# Shaping a nanobody against a DnaB-like domain

The target is a DNA helicase DnaB-like N-terminal domain-containing protein from Gordonia, possibly just one domain of it.

Target sequence: MSATLTVSLLAATFDASPGMIVSALTLVTPEDVRLLDAPTAECLDMVLAMAKNGDQPAPVLLNAELMRHGLYSGHRGELVKNRVLDAVTTAVPGVRVFEYASAVLAEVVRARMISAADAIAERARDGAEADAWQTFIREGAAVRMLWERLCAARGVAA

Starting nanobody (VHH) sequence: QVQLVESGGGLVQAGGSLRLSCAASGFDFAANVMAWYRQAPGKQRELVAAILTDTLMGYADFVKGRFTISRGNAKNTVYLQMNSLSVEDTAVYYCATLLLRPGRRAERYWGQGTQVTVSS

Modelled complex:
Amino acid sequence: MSATLTVSLLAATFDASPGMIVSALTLVTPEDVRLLDAPTAECLDMVLAMAKNGDQPAPVLLNAELMRHGLYSGHRGELVKNRVLDAVTTAVPGVRVFEYASAVLAEVVRARMISAADAIAERARDGAEADAWQTFIREGAAVRMLWERLCAARGVAA
Amino acid sequence: QVQLVESGGGLVQAGGSLRLSCAASGFDFAANVMAWYRQAPGKQRELVAAILTDTLMGYADFVKGRFTISRGNAKNTVYLQMNSLSVEDTAVYYCATLLLRPGRRAERYWGQGTQVTVSS
């Protein structure tokens, strides 16, 4: 069973220091991850909260926190459970957490570009002229912000 | 040192059942994920089931409800109950764990394997 990049990022946090976790999840936030993989983003929200409190998110402790907050209930909760299981069976060294954060951010940028293109096309086809222009500006700004973050992570000019 | 010792394999007719056991030692059993993998001749080793806690476990799609993973933390033992076996389940079954040690790399450990052979 191959882990996705988002699950591999989660797995890397199990073996990383709280300071490294906060830094990595500032580079690619759980909200960014949610665009690709909402159940994993839920796990990363909890991981980040634990790391900000100075706590190491060992898998059994993360499991306990997710359960305590009711995040395992329902259909979405089953997906969250599955992501934890996938991550604990994935061997990812914590020293590579920034590599995975950068890789996930690159995937987020691509997904956001596609989403932006779809939104722009829809508005251009059927929307009022001023509204279509505002959509182009808003979507472009959102993509640009992510792109600049990715370039900074890679040490290159935007 | 980490030791994982599988038992319970053997020859069984299609439609039959087997229960595999894996005795674990040398690490904090209750704090770590335990898993069963299998490897058929000429194929890659594949995950069958994994368990983190008594209420958090999962299965590969090919299991289709036929297998049940469980753990006895008092006995440091993980189990795989295999029902409705078919010829496609013939493989060497391995017990495994992934040890996470903060500040050190994660390391995967394997048992010696136990042969399961399903005859038609």

The target site combines helical residues, including F14, D15, P59, V60, N63, K81, V84, L85, V88 and T89, with a loop running from T90 to G94. Numbering is sequential along each chain and follows no antibody scheme. All structures and outcomes here are computed rather than measured, so real binding may differ.

Each design makes substitutions in the incumbent, the best nanobody so far, which is initially the starting sequence.

## 1. V33A/L100V

Binder V33 in CDR1 rests on target V88, and L100 in CDR3 on target F14 and P59. Does V33A/L100V improve predicted binding?

Result: No, it makes predicted binding worse, and the start remains the incumbent. No reliable pose emerges. Both side chains shrink, so lost hydrophobic packing is a plausible cause.

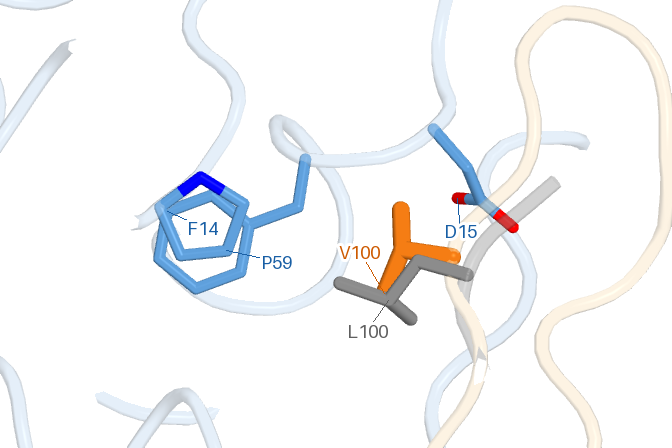
L100V near target F14, D15 and P59, with the old side chain gray, the new one orange and target residues blue. Here and below, any dashes link polar atoms that lie close in one sampled model; the text goes by what most predictions agree on, which may be fewer bonds.

## 2. A31G/P102Q

Binder A31 in CDR1 grazes target V60, while P102 in CDR3 has no lasting contact. If the A31G/P102Q variant were made, would it lose grip?

Result: No, its modelled grip stays about the same, and the incumbent stands. G31 still grazes target V60, and Q102 only brushes target D15. Both positions appear peripheral.

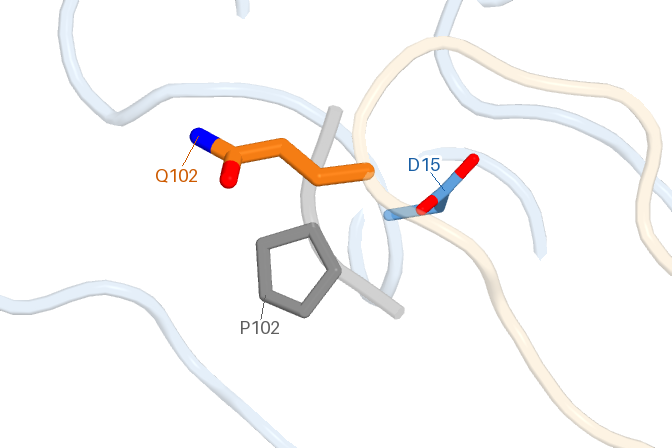
P102Q beside target D15.

## 3. T53L/R104Y

Binder T53 in CDR2 lightly touches target N63, as R104 in CDR3 does target D15. Does T53L/R104Y cost us anything in binding?

Result: Yes, much predicted binding is lost, and the pair is dropped. The nanobody cannot be placed reliably, and such faint original contacts do not explain the loss.

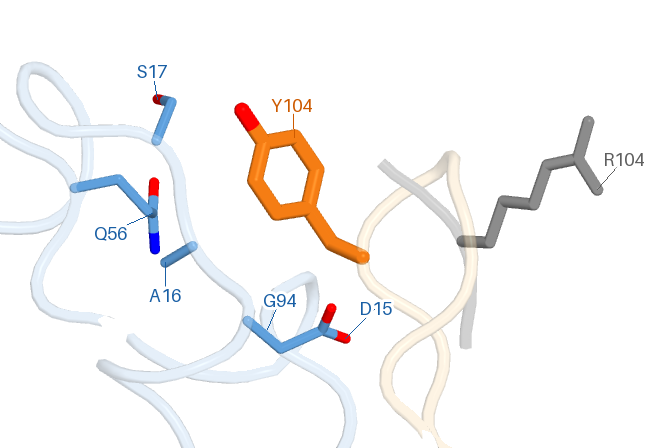
R104Y, overlaid on the earlier pose, near target D15, Q56 and G94.

## 4. A30E/V33Y/P102M

In the binder, A30 of CDR1 grazes target V60, V33 rests on target V88, and P102 has no steady partner. If we introduce A30E/V33Y/P102M, does binding go down?

Result: Yes, predicted binding drops, the pose becomes uncertain, and nothing is kept. Tyrosine may be too bulky against target V88, though its effect is not isolated.

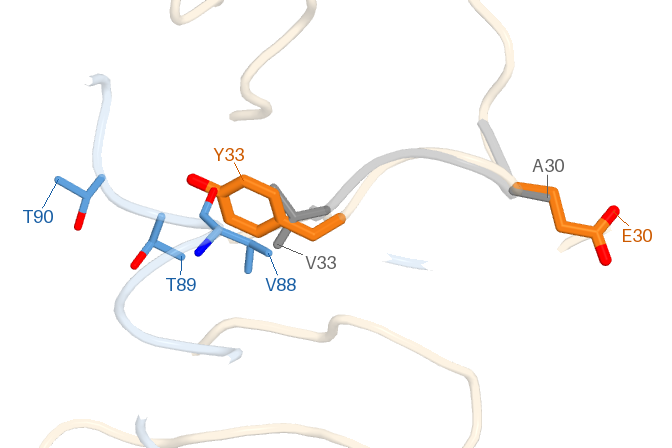
V33Y and A30E, overlaid on the earlier pose, with target V88, T89 and T90.

## 5. A30S/L100Y

Binder A30 skims target V60, and L100 lies against target F14 and P59. Is the A30S/L100Y variant a stronger binder than the incumbent, or a weaker one?

Result: Neither; it is predicted to bind about equally and is not adopted. S30 has no steady contact, Y100 keeps leucine's partners, and the backbone of binder A106 gains a hydrogen bond to target D15. Position 100 seems to have room for a ring.

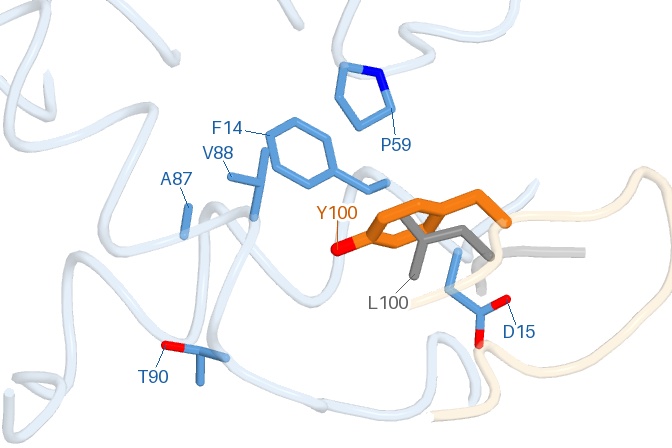
L100Y among target F14, D15, P59 and V88.

## 6. L56W/M57I

In CDR2, binder L56 nestles among target N63, K81, V84 and L85, while M57 brushes target L85. Does L56W/M57I improve binding?

Result: No, predicted binding is far worse, with no dependable pose, and the incumbent stays. Tryptophan may crowd leucine's niche, or the β-branched isoleucine may disturb CDR2.

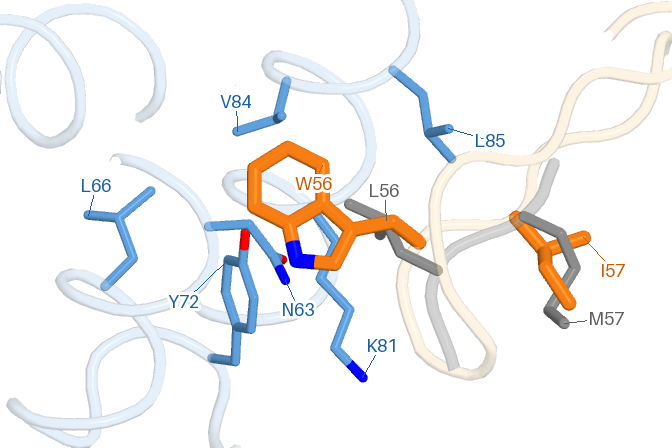
L56W/M57I, overlaid on the earlier pose, near target N63, K81, V84 and L85.

## 7. L56I/G58A

Binder L56 sits against target N63, K81, V84 and L85, and nearby G58 just reaches target L85. Would the L56I/G58A variant lose grip?

Result: Yes, its modelled grip loosens greatly, and it is discarded. Its placement is unresolved. Isoleucine matches leucine in size, so its branching, or the added methyl at 58, may be responsible.

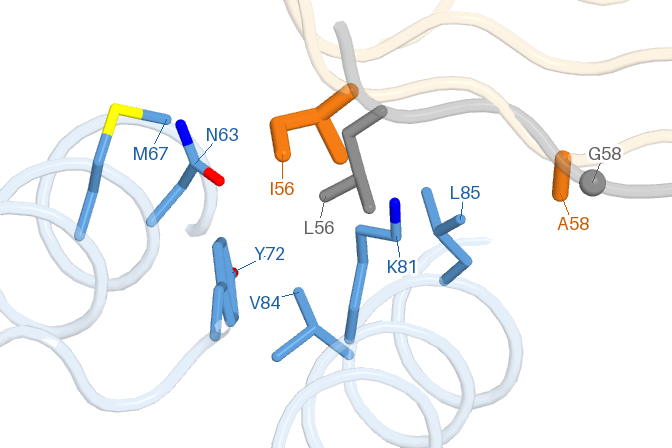
L56I/G58A with target N63, K81, V84 and L85.

## 8. V33L/M57I

Binder V33 contacts target V88, and M57 skims target L85. Does V33L/M57I cost us any binding?

Result: Yes, the predicted loss is large, no trustworthy pose remains, and neither substitution is kept. Leucine may overfill position 33, but M57I, shared with design 6, is equally suspect.

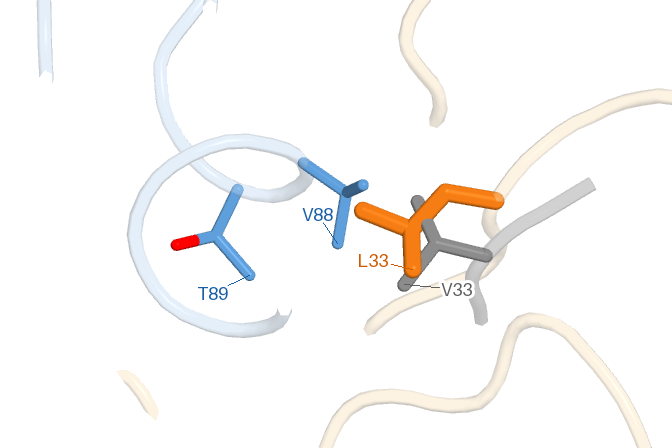
V33L beside target V88 and T89.

## 9. L100F

Binder L100 leans on target F14 and P59. If we introduce L100F, does binding go down?

Result: No, predicted binding goes up, making this the incumbent. F100 keeps both partners and adds target D15 and V88. Binder L98 gains contact with target T90, binder R105 with target P93, and binder G103 forms a backbone-to-backbone hydrogen bond with target D15.

The ring probably covers this largely nonpolar patch more fully. In design 5, tyrosine's hydroxyl or the accompanying A30S may have offset that benefit.

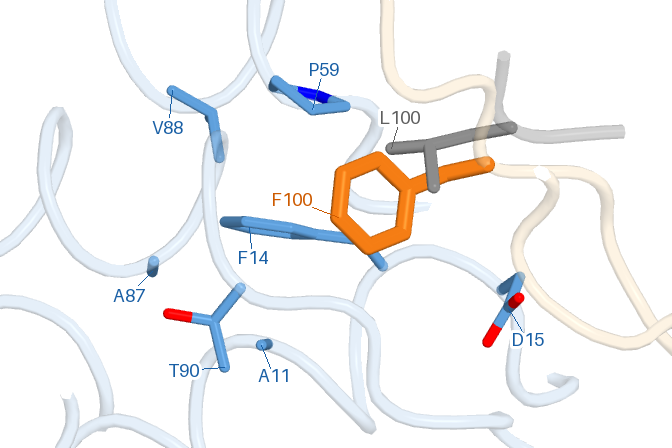
L100F among target F14, D15, P59 and V88.

## 10. L56D/G103Y

Binder L56 now touches target K81, V84 and L85, while G103 in CDR3 pairs its backbone with that of target D15. Is the L56D/G103Y variant stronger or weaker than the incumbent?

Result: It is predicted to be far weaker, lacks a settled pose, and is dropped. Burying aspartate against nonpolar side chains is probably costly, and replacing glycine may also reshape CDR3.

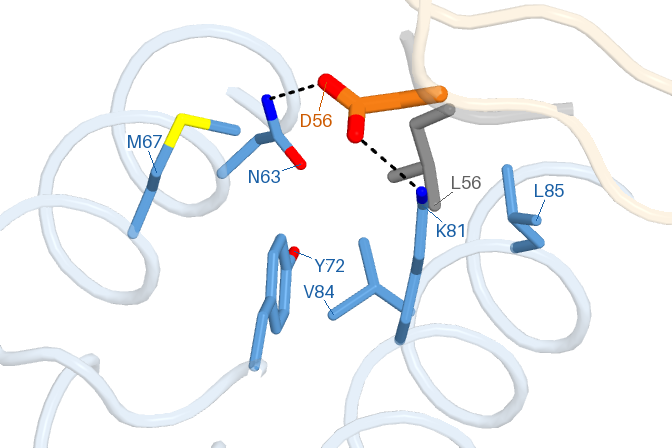
L56D near target K81, V84 and L85.

## 11. G58R

Binder G58 in CDR2 makes only glancing contact with target L85. Does G58R improve binding?

Result: No, it makes computed binding worse and is not kept. R58 lies against target L85 and forms a salt bridge with target D86, but binder L56 loses target V84. The new charge pair may not repay that disturbed packing.

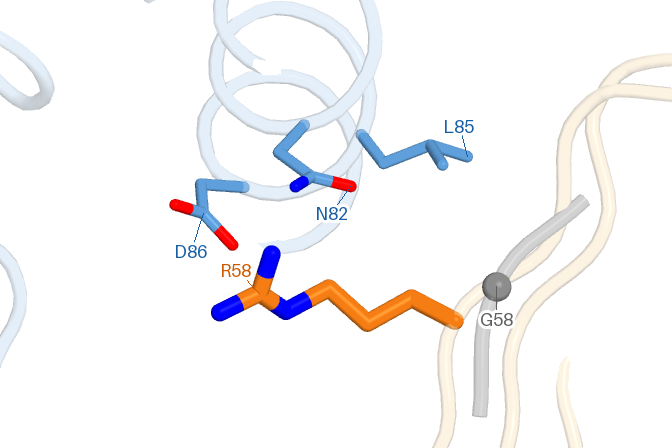
G58R beside target N82, L85 and D86.

## 12. L98Q/G103R/A106R

In CDR3, binder L98 rests on target T89, T90 and A91, while the backbones of G103 and A106 hydrogen-bond to target D15. Would the L98Q/G103R/A106R variant lose grip?

Result: No, its modelled grip tightens greatly, and all three substitutions enter the incumbent. R106 keeps the backbone bond, adds a salt bridge with target D15, leans on target F14, and hydrogen-bonds to the backbone of target A11, A87, V88 and T90. Q98 bonds to the backbone of target T90, and the R103 backbone to target Q56.

Elsewhere, binder F100 trades target D15 and V88 for A58, binder R105 moves from target P93 to D15, and framework L47 reaches target T89. Arginine plausibly suits a site combining an acid with backbone carbonyls, although this design alone cannot assign credit.

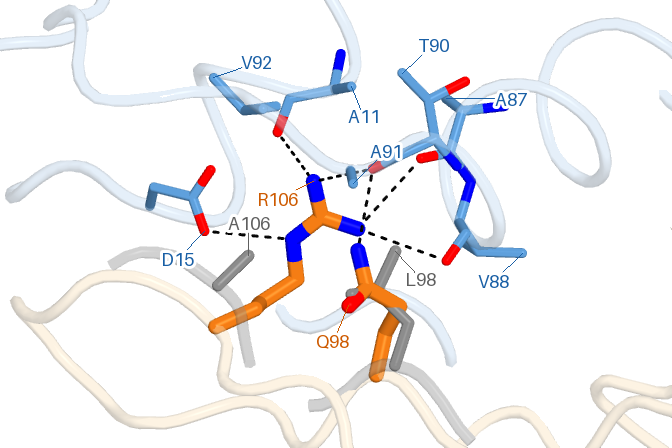
A106R and L98Q with target A11, D15, A87, V88 and T90.

## 13. R106A

Binder R106 engages target D15, F14 and the surrounding backbone. Does R106A cost us anything in binding?

Result: Yes, a great deal of predicted binding is lost, so R106 stays. A106 retains only its backbone bond to target D15, and binder F100 returns to target D15 and V88. This single substitution isolates the arginine side chain as a major contributor, probably through its charge and hydrogen bonds.

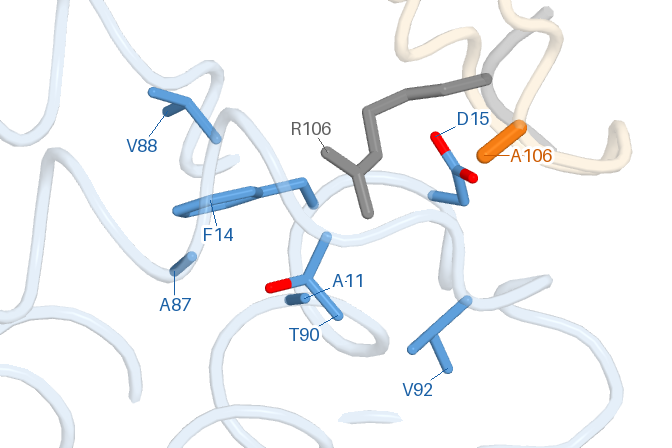
R106A among target A11, F14, D15 and V88.

## 14. Q98V/R106A

Binder Q98 hydrogen-bonds to the backbone of target T90, and R106 holds its network around target D15. If we introduce Q98V/R106A, does binding go down?

Result: Yes, predicted binding drops, and the incumbent stands. V98 rests on target T89 and A91, while A106 again keeps only its backbone bond. The loss is milder than with R106A alone, suggesting that valine suits position 98 better than glutamine.

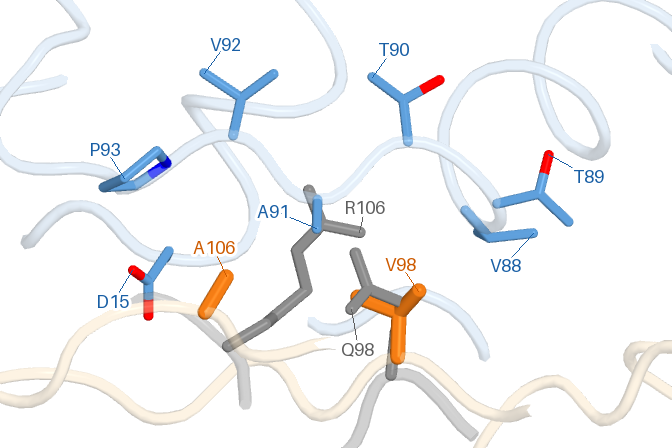
Q98V/R106A with target D15, T89, T90 and A91.

## 15. Q98V/R105G

Binder Q98 bonds to the backbone of target T90, and R105 in CDR3 lies against target D15. Is the Q98V/R105G variant a stronger binder than the incumbent, or a weaker one?

Result: It is predicted to be stronger and becomes the incumbent. V98 contacts target T89, while G105 skims target V92 and G94. Binder V33, L52 and L56 gain target T89, V88 and N63 respectively, although binder L47 loses target T89 and binder F100 loses target A58 and P59. Smaller side chains may let the nanobody seat more snugly. Design 14 hints that valine helps, but glycine's share is unknown.

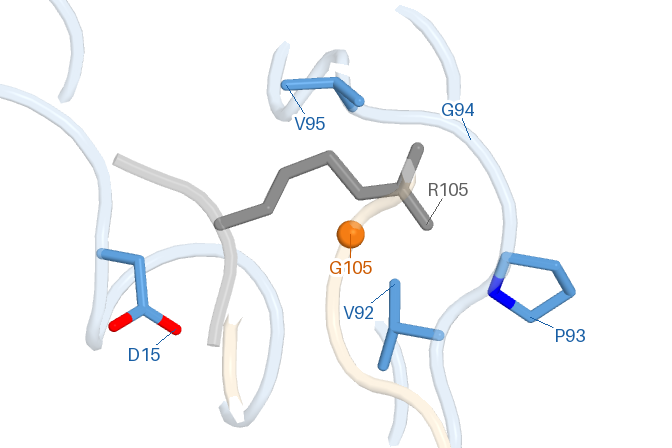
R105G near target D15, V92, P93 and G94.

## 16. L56P/F100I/R108Y

Binder L56 meets target N63, K81, V84 and L85, F100 now touches target D15, and R108 in CDR3 hydrogen-bonds to the backbone of target T89. Does L56P/F100I/R108Y improve binding?

Result: No, predicted binding is far worse, with no credible pose, and nothing carries forward. Proline may distort CDR2, but losing the ring or the arginine could matter too.

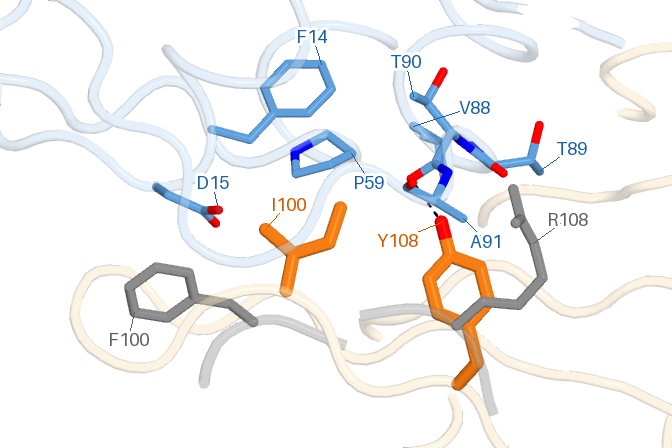
R108Y and F100I with target F14, D15, V88 and T89.

## 17. A31V/L56W/F100Y

Binder A31 grazes target V60, L56 sits among target N63, K81, V84 and L85, and F100 contacts target D15. Would the A31V/L56W/F100Y variant lose grip?

Result: Yes, its expected grip loosens sharply, and it is set aside. W56 and Y100 keep the same partners, while V31 has no steady one. However, binder V33, L52 and R106 lose target T89, V88 and A11 respectively. Added bulk may prop the interface apart even as local contacts persist.

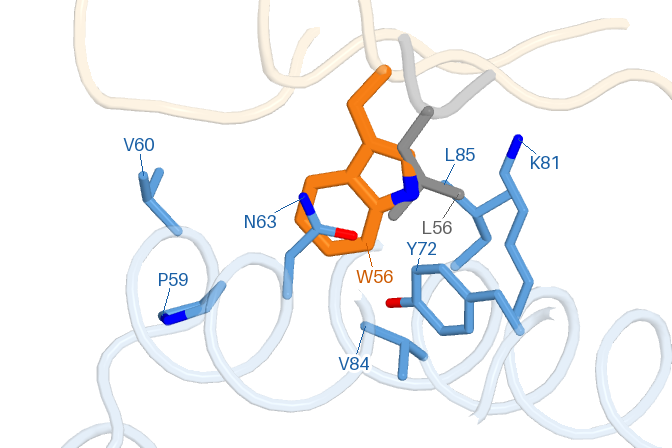
L56W among target V60, N63, K81, V84 and L85.

## 18. L56W/F100N/G105A

Binder L56 contacts target N63, K81, V84 and L85, F100 meets target D15, and G105 brushes target V92 and G94. Does L56W/F100N/G105A cost us any binding?

Result: Yes, predicted binding falls steeply, no firm pose is found, and the incumbent stays. Tryptophan is again suspect, though removing the ring at 100 or stiffening the loop at 105 may contribute.

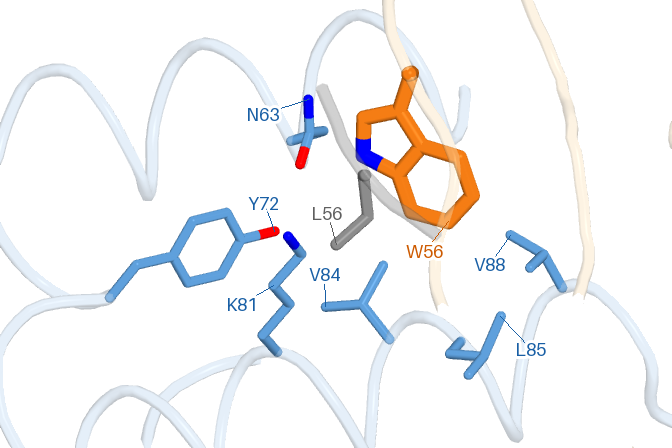
L56W near target N63, Y72, K81, V84 and L85.

## What this target wants from a binder

Design 15 is the best overall. It differs from the start by L98V/L100F/G103R/R105G/A106R and is predicted to bind far better, with a confidently modelled interface.

Final sequence: QVQLVESGGGLVQAGGSLRLSCAASGFDFAANVMAWYRQAPGKQRELVAAILTDTLMGYADFVKGRFTISRGNAKNTVYLQMNSLSVEDTAVYYCATVLFRPRRGRERYWGQGTQVTVSS

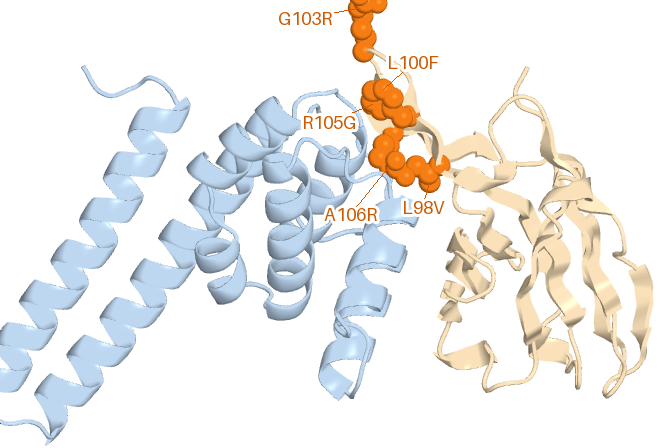
The final complex, with the target pale blue, the binder pale orange and side chains that differ from the start as orange spheres.

The predictions favor a charged anchor in CDR3. In the final model, binder R106 forms a salt bridge with target D15, lies against target A11 and V92, and hydrogen-bonds to the backbone of target V88 and V92. Binder R108 bonds to the backbone of target T89, and binder R104 pairs backbones with target G94. Around this anchor, the favored binder residues are phenylalanine at 100, ultimately against target D15, and a compact valine at 98 against target T89, with glycine accepted at 105.

Elsewhere, the predictions favor keeping modest aliphatic side chains: binder V33 on target V88 and T89, binder L52 on target P59, V60 and V88, and binder L56 among target N63, K81, V84 and L85. Every design replacing V33 or L56 fares worse, though always alongside other substitutions, and L52 is untested.

They disfavor removing R106, placing arginine at 58 and, less certainly, changing the size or shape of binder residues 33, 56 and 57. A new contact seems worthwhile only when it outweighs the packing it disturbs.